Q: The target is an ABM domain-containing protein, with this sequence: MSEPTILHATFTAQPGAGDRVAALVRDFAEVVRAEEGNIVFDATRLVDDPDRFFVYEVYCDEAAFQAHIAAPAGVPFNAALQELIVEPSSQLTFLRRL

The starting binder is an antibody Fv: VH: EVQLVESGGGLVQPGGSLRLSCAASGFDFEDSTMNWVRQAPGKGLEWVSWIRYKGSRIYYADSVKGRFTISRDNAKNSLSLQMNSLRDEDTAVYYCARSLIFIGPGEGYVWGQGTTVTVSS VL: DIQMTQSPSSVSASVGDRVTITCRASQGISILLAWYQQKPGKAPKFLIYAASILASGVPSRFSGSGSGTDFTLTISSLQPEDFATYYCLQLRSWPLTFGGGTKVEIK

Predicted complex (target, then binder):
Amino acid sequence: MSEPTILHATFTAQPGAGDRVAALVRDFAEVVRAEEGNIVFDATRLVDDPDRFFVYEVYCDEAAFQAHIAAPAGVPFNAALQELIVEPSSQLTFLRRL
Amino acid sequence: EVQLVESGGGLVQPGGSLRLSCAASGFDFEDSTMNWVRQAPGKGLEWVSWIRYKGSRIYYADSVKGRFTISRDNAKNSLSLQMNSLRDEDTAVYYCARSLIFIGPGEGYVWGQGTTVTVSS
Amino acid sequence: DIQMTQSPSSVSASVGDRVTITCRASQGISILLAWYQQKPGKAPKFLIYAASILASGVPSRFSGSGSGTDFTLTISSLQPEDFATYYCLQLRSWPLTFGGGTKVEIK
């Protein structure tokens, strides 16, 4: 049985770009949730710093995650996101289920 | 066919200025982030600068900040690097590169062949 | 700035050998690491992104692994066209920084 791939993505909106990032990620979440191998794509922003974003993601296995990374829909999303955030790209941290 | 062609390299004295150009063809230049990367003789690669595709957002390596200016002209499909206050350590082959940071699948992770800048007395 | 330290600086190997190259980041970069191949007189060629995912057209003898600070590029059976210098690049934080390179030479 393949292990699920679990991660969070974080990123910080440039000053004044918080709501634009939120809208972009909200729209992309609909696309990702339609992927066959995506189990969870839960986008949030920090209550005390709404320019900071946290996305919890679960894919059914490593192949599903690789398919997500390779998906054409990610191109316009990542290009738009990278324009609006402080970091070079979203910051990925992989997790192990307890 | 995706191509990047650098030009404008040459010999310049310390303290001098030089402007590099990069001509792009075979892809939607206005939809790409662009970079300059340099390589000193016999040394490794050093990232120099990045510019986003349609905006004013720009980053520089600390070693060139305040002396180099990256710019782009999307109507002419060209990228430029204005280099001022040149120093001996700026001697290198300068490459322009499309999209060093991965944004998704594609054939667009292309480098030019480089143009040589020599800074010497 | 995040410093990337590659080792070894060079390795001598024969066709068919397994070659392992390491890259260490001065602070955690998750999987935000790419590998590049450069042959003499040529521009670098993109090999691996996200630490482990092969770029289109890259042979399956190449593999990458690692997360956090320690990363490895492996060539399972070295071929004549693989003699080159290999660079890692961290993509977590500005400024982007390359490792110092590892030259793979004919033994």

Where do they meet?

A: The site spans helical residues from F65 to E83, a loop from I85 to S90, a strand from Q91 to F94, and nearby Q14. Target residues have no prefix, while H: and L: mark the antibody's heavy and light chains, each numbered sequentially. All structures and outcomes here are predicted rather than measured.

Q: In the first trial, L:W94 rests against P88 and hydrogen-bonds to the V86 backbone. Is L:W94N good or bad for binding?

A: Bad, by prediction, so the start remains the parent sequence. The asparagine cannot be placed reliably, but losing the broad ring against proline is a plausible cost.

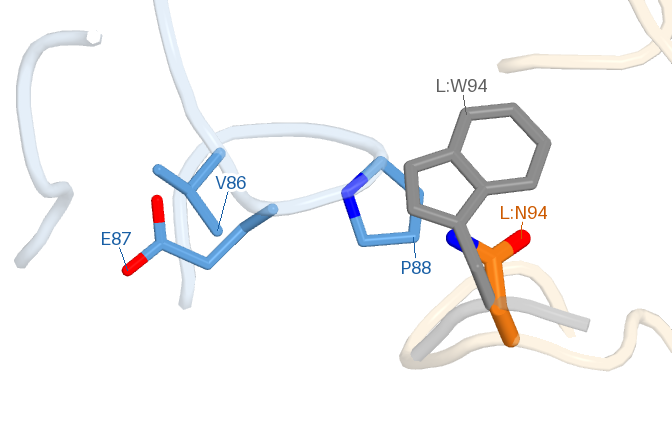
L:W94N near V86, E87 and P88, with the old side chain gray, the new one orange and target residues blue. Here and below, any dashes link polar atoms that lie close in one sampled model; only those that persist from model to model count as bonds in the text.

Q: L:L32 lies against Q91. What happens with L:L32Q?

A: Predicted binding increases, and this becomes the parent sequence. Glutamine hydrogen-bonds to S89 and the S90 backbone, while L:R92 trades a bond to Q91 for one to the L92 backbone. This polar stretch probably suits an amide better than a hydrocarbon.

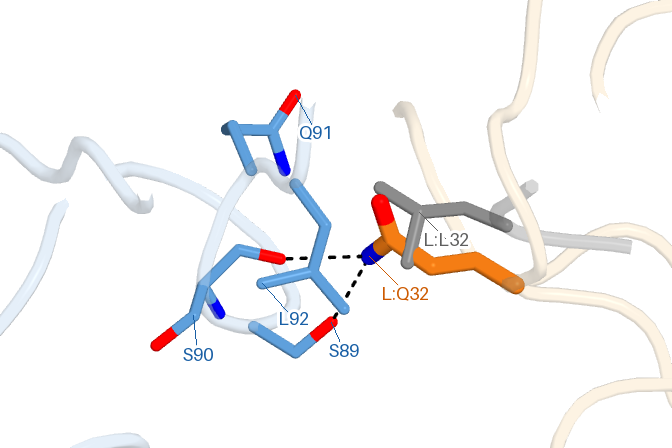
L:L32Q beside S89, S90, Q91 and L92.

Q: L:I31 nestles against F65, L92 and F94, and L:W94 still meets V86 and P88. Does L:I31F with L:W94Y improve binding?

A: No, predicted binding is far worse. Neither new residue has a dependable modelled position, so contacts cannot explain the drop, and either substitution could be responsible.

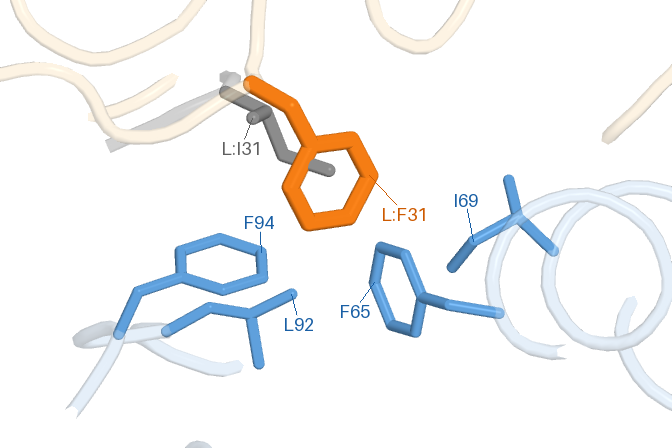
L:I31F with F65, I69, L92 and F94.

Q: H:R52 leans on E83 and hydrogen-bonds to its backbone. Is H:R52S good or bad?

A: Good, with a large predicted gain, and it joins the parent sequence. Serine hydrogen-bonds to E83, as do the backbones of H:Y53 and H:K54, though H:F102 leaves I69. The smaller residue seems to let the loop close around the glutamate.

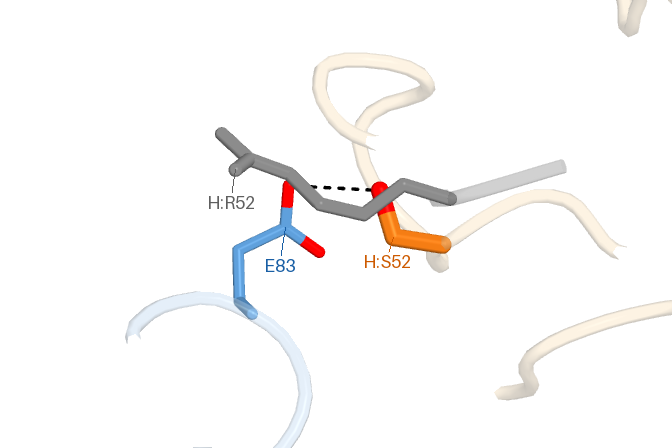
H:R52S beside E83.

Q: H:S52 now bonds to E83, and H:Y59 to the V86 backbone. What happens with H:S52K plus H:Y59I?

A: Predicted binding decreases sharply. Lysine contacts E83 much as arginine did, the neighbouring backbone bonds to E83 vanish, and H:I59 has no lasting contact. Renewed bulk at H:52 may hurt, though the lost tyrosine could matter too.

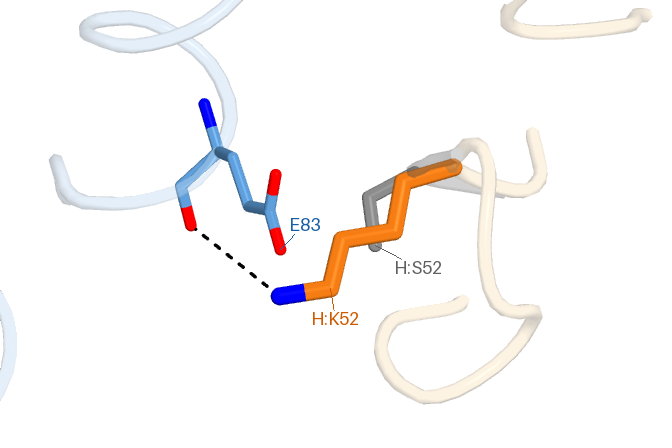
H:S52K beside E83.

Q: H:Y53 touches A79, A80 and E83, while L:R92 bonds to Q91 and the L92 backbone. Does H:Y53G with L:R92K improve binding?

A: No, it is predicted to be roughly neutral, and neither is kept. Glycine retains a backbone bond to E83, and lysine bonds to Q91 but loses L92. The surviving backbone bonds may matter more than these side chains.

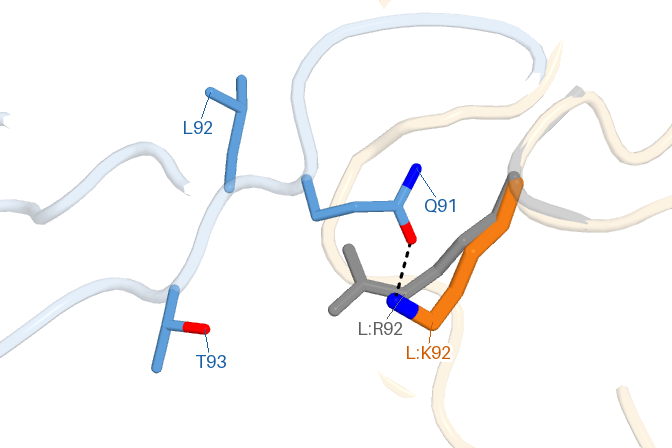
L:R92K with Q91, L92 and T93.

Q: H:G108 has no consistent contact with the target. Good or bad: H:G108N?

A: Neither, in the prediction. Asparagine finds no steady partner either, which probably explains the indifference.

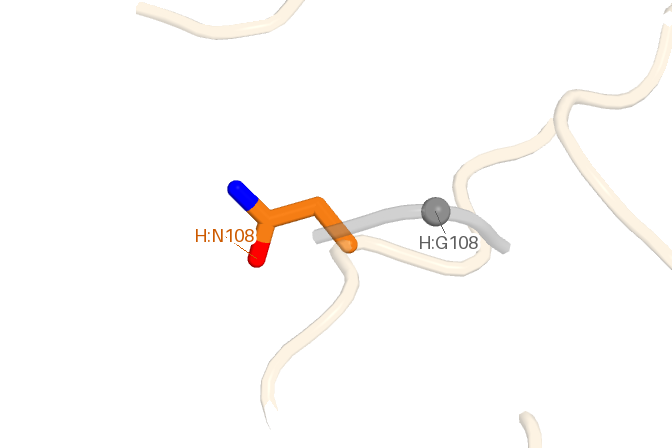
H:G108N, with no target residue near enough to draw.

Q: H:T33 grazes Q82, and H:Y53 lies against A79, A80 and E83. What happens with H:T33S plus H:Y53G?

A: Computed binding increases, and both enter the parent sequence. Serine still only grazes Q82, glycine keeps the backbone bond to E83, and H:W50 now presses on Q82. Less bulk may let the tryptophan settle, but neither substitution is tested alone.

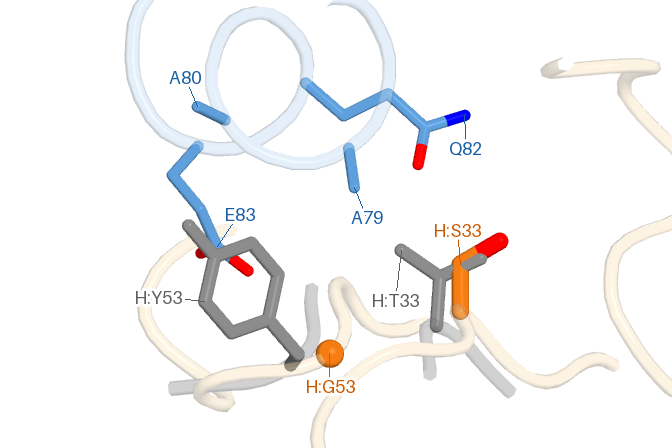
H:Y53G and H:T33S with A79, A80, Q82 and E83.

Q: H:I103 touches N78 and bonds to it through its backbone, while L:Q32 bonds to S89, S90 and L92. Does H:I103H with L:Q32R improve binding?

A: No, the prediction is about level. Histidine lets go of N78, while arginine bonds to S89 and S90 and lies against L92. Nearby, H:F102 picks up N78 and H:P105 loses A70 and A71, so gains and losses may cancel.

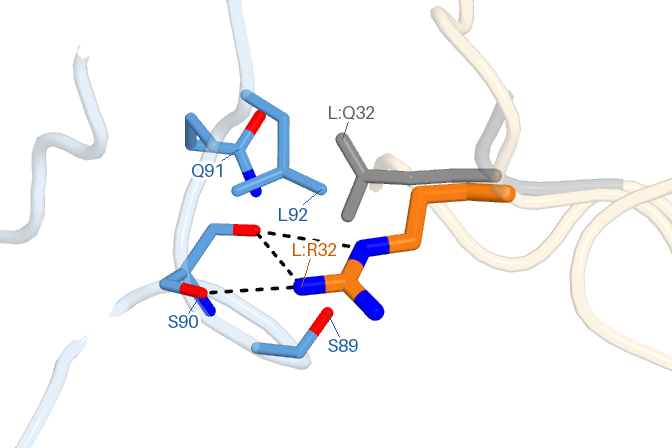
L:Q32R beside S89, S90, Q91 and L92.

Q: H:S56 hydrogen-bonds to E83. Is H:S56R good or bad?

A: Neither, as modelled. Arginine forms a salt bridge with E83 but also approaches the target's R20, whose positive charge may offset the benefit.

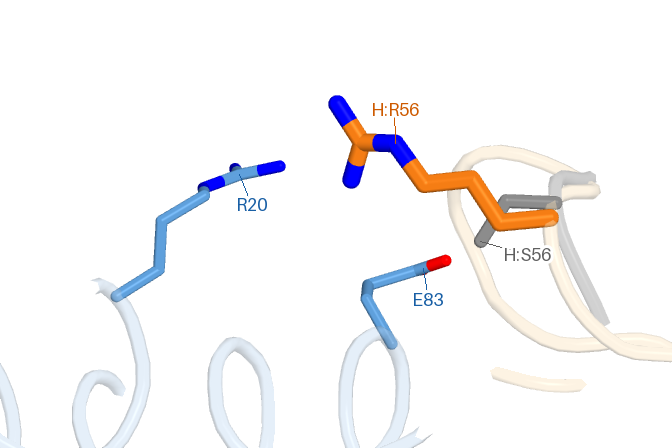
H:S56R with R20 and E83.

Q: H:R57 lies along Q14 and E83 and bonds to the I85 backbone. What happens with H:R57S?

A: Predicted binding stays put. Serine hydrogen-bonds to Q14, and H:P105 gains contact with V75, so the long side chain appears replaceable.

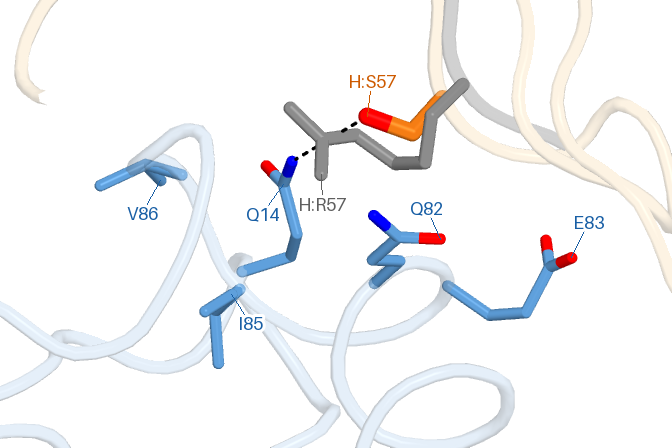
H:R57S with Q14, Q82, E83, I85 and V86.

Q: The framework residue L:Y49 just brushes A70. Does L:Y49F improve binding?

A: No, it is expected to be roughly neutral. Phenylalanine makes no persistent contact, and the hydroxyl apparently contributes little.

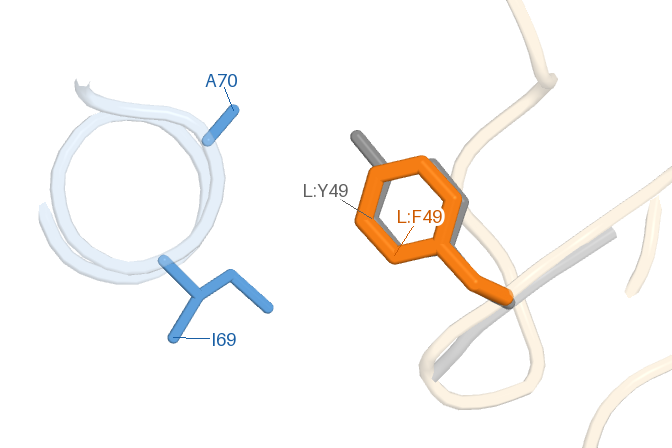
L:Y49F near I69 and A70.

Q: H:S33 has only a glancing contact with Q82. Good or bad: H:S33D?

A: Neither, by prediction. Aspartate touches Q82 and hydrogen-bonds to it, but the cost of stripping water from a charged group may absorb the gain.

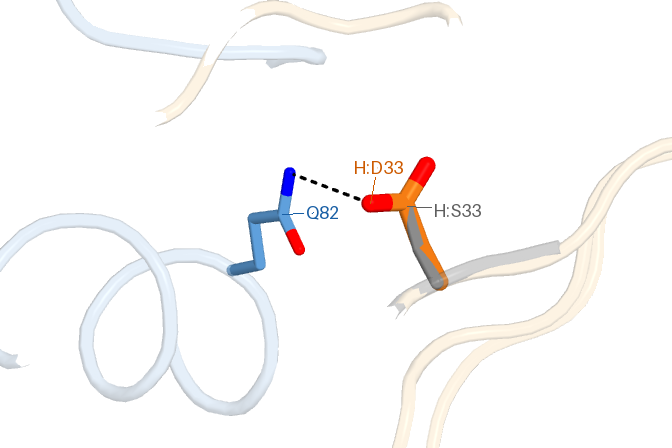
H:S33D beside Q82.

Q: The parent sequence still has H:R57 meeting Q14, E83 and I85. What happens with H:R57G?

A: Modelled binding holds steady. Glycine merely skims Q14 and E83, and H:P105 again reaches V75. Together with the serine result, this suggests that the arginine's contacts add little overall.

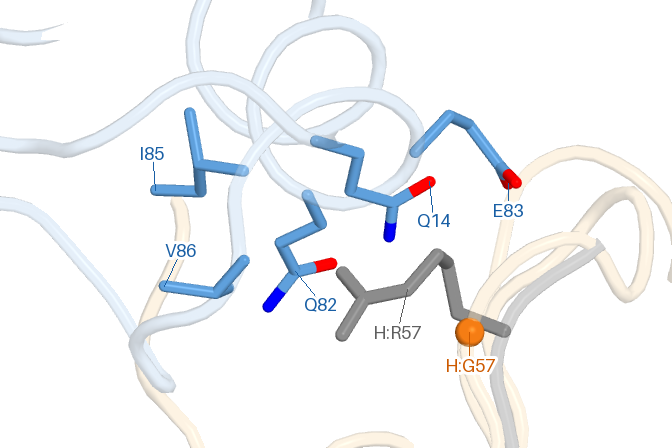
H:R57G with Q14, Q82, E83, I85 and V86.

Q: H:S52 bonds to E83, and L:S93 lightly touches P88. Does H:S52Y with L:S93I improve binding?

A: No, it makes predicted binding worse. Tyrosine reaches Q14, E83 and the I85 backbone, while isoleucine stays marginal at P88. H:S33 gains bonds to E83, but H:K54 and H:S56 lose theirs. Crowding at H:52 would fit the arginine and lysine results, though L:S93I may contribute.

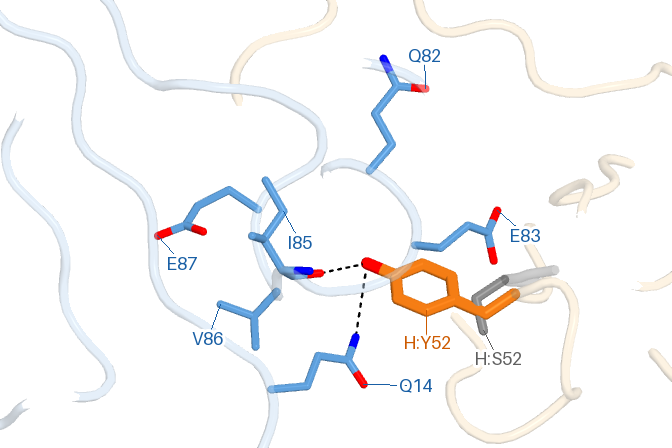
H:S52Y near Q14, E83 and I85, with the old binder overlaid on the new pose.

Q: L:I31 sits against F65, L92 and F94, and L:Y49 brushes A70. Is L:I31G with L:Y49V good or bad?

A: Bad, according to the prediction. Glycine hardly reaches L92, valine has no stable contact, and H:Y59 and L:S30 lose their bonds to the target backbone. Uncovering the hydrophobic patch is a likely cause, although the two effects are not separated.

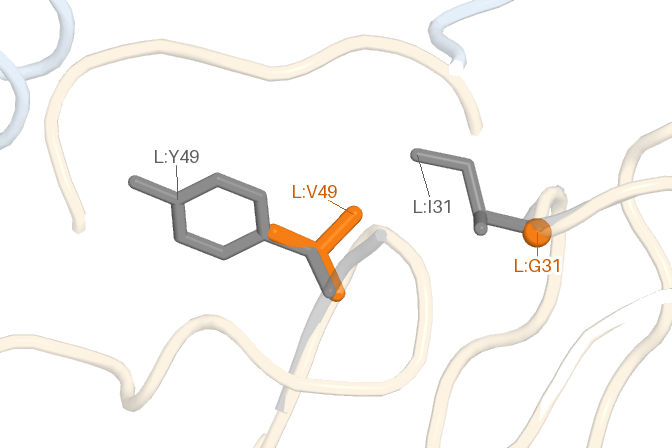
L:I31G and L:Y49V, with the old binder overlaid on the new pose and no target residue near enough to draw.

Q: With L:I31 on that same patch, what happens with L:I31T alone?

A: Predicted binding decreases. Threonine keeps F94 and bonds to the L92 backbone, but no longer packs against F65 or L92. A polar bond seems a poor exchange for isoleucine's hydrophobic fit.

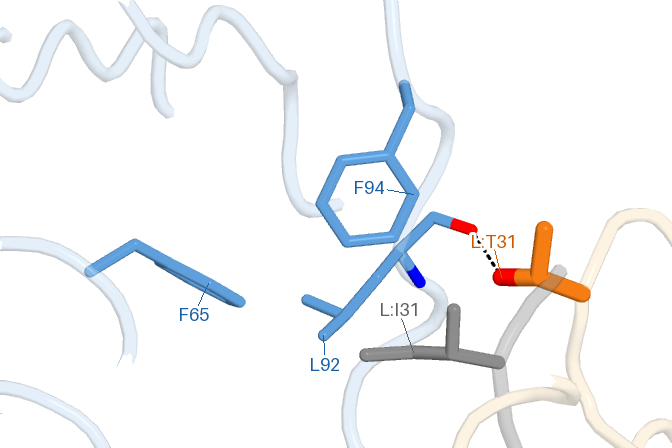
L:I31T with F65, L92 and F94.

Q: Which design ranks best overall?

A: The one carrying L:L32Q, H:R52S, H:T33S and H:Y53G. It is predicted to bind far better than the start, with a confidently modelled interface.

Its sequence is: VH: EVQLVESGGGLVQPGGSLRLSCAASGFDFEDSSMNWVRQAPGKGLEWVSWISGKGSRIYYADSVKGRFTISRDNAKNSLSLQMNSLRDEDTAVYYCARSLIFIGPGEGYVWGQGTTVTVSS VL: DIQMTQSPSSVSASVGDRVTITCRASQGISIQLAWYQQKPGKAPKFLIYAASILASGVPSRFSGSGSGTDFTLTISSLQPEDFATYYCLQLRSWPLTFGGGTKVEIK

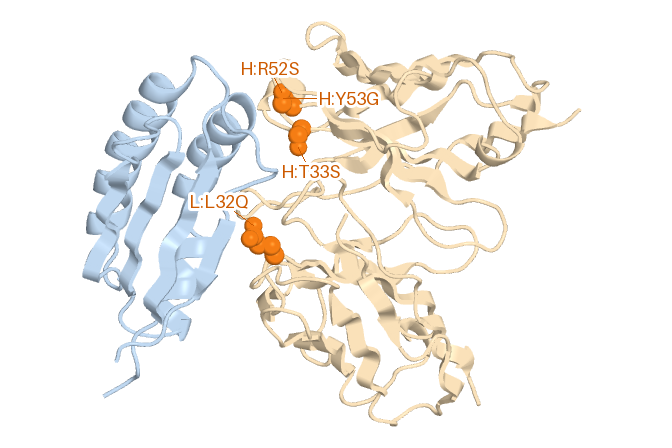
The final complex, with the target pale blue, the binder pale orange and side chains that differ from the start as orange spheres.

Q: So what does this target want from a binder?

A: In the light chain, the predictions favor a medium-sized hydrophobic residue, isoleucine, at L:31 against F65, L92 and F94. They also favor a hydrogen-bonding side chain such as glutamine at L:32 for S89 and S90, and tryptophan at L:94 over V86 and P88.

In the heavy chain, they favor a small polar serine at H:52, so that the loop's backbone and side chains can share E83. Serine at H:33 and glycine at H:53 help as a pair. H:56, H:57 and H:108 tolerate the substitutions tried without gaining from them.

The predictions argue against bulk at H:52, a smaller or polar residue at L:31, and giving up L:W94. Phenylalanine at L:31 and removal of H:Y59 are suspect too, though each appears only in a pair. An added hydrogen bond or salt bridge does not by itself promise better predicted binding.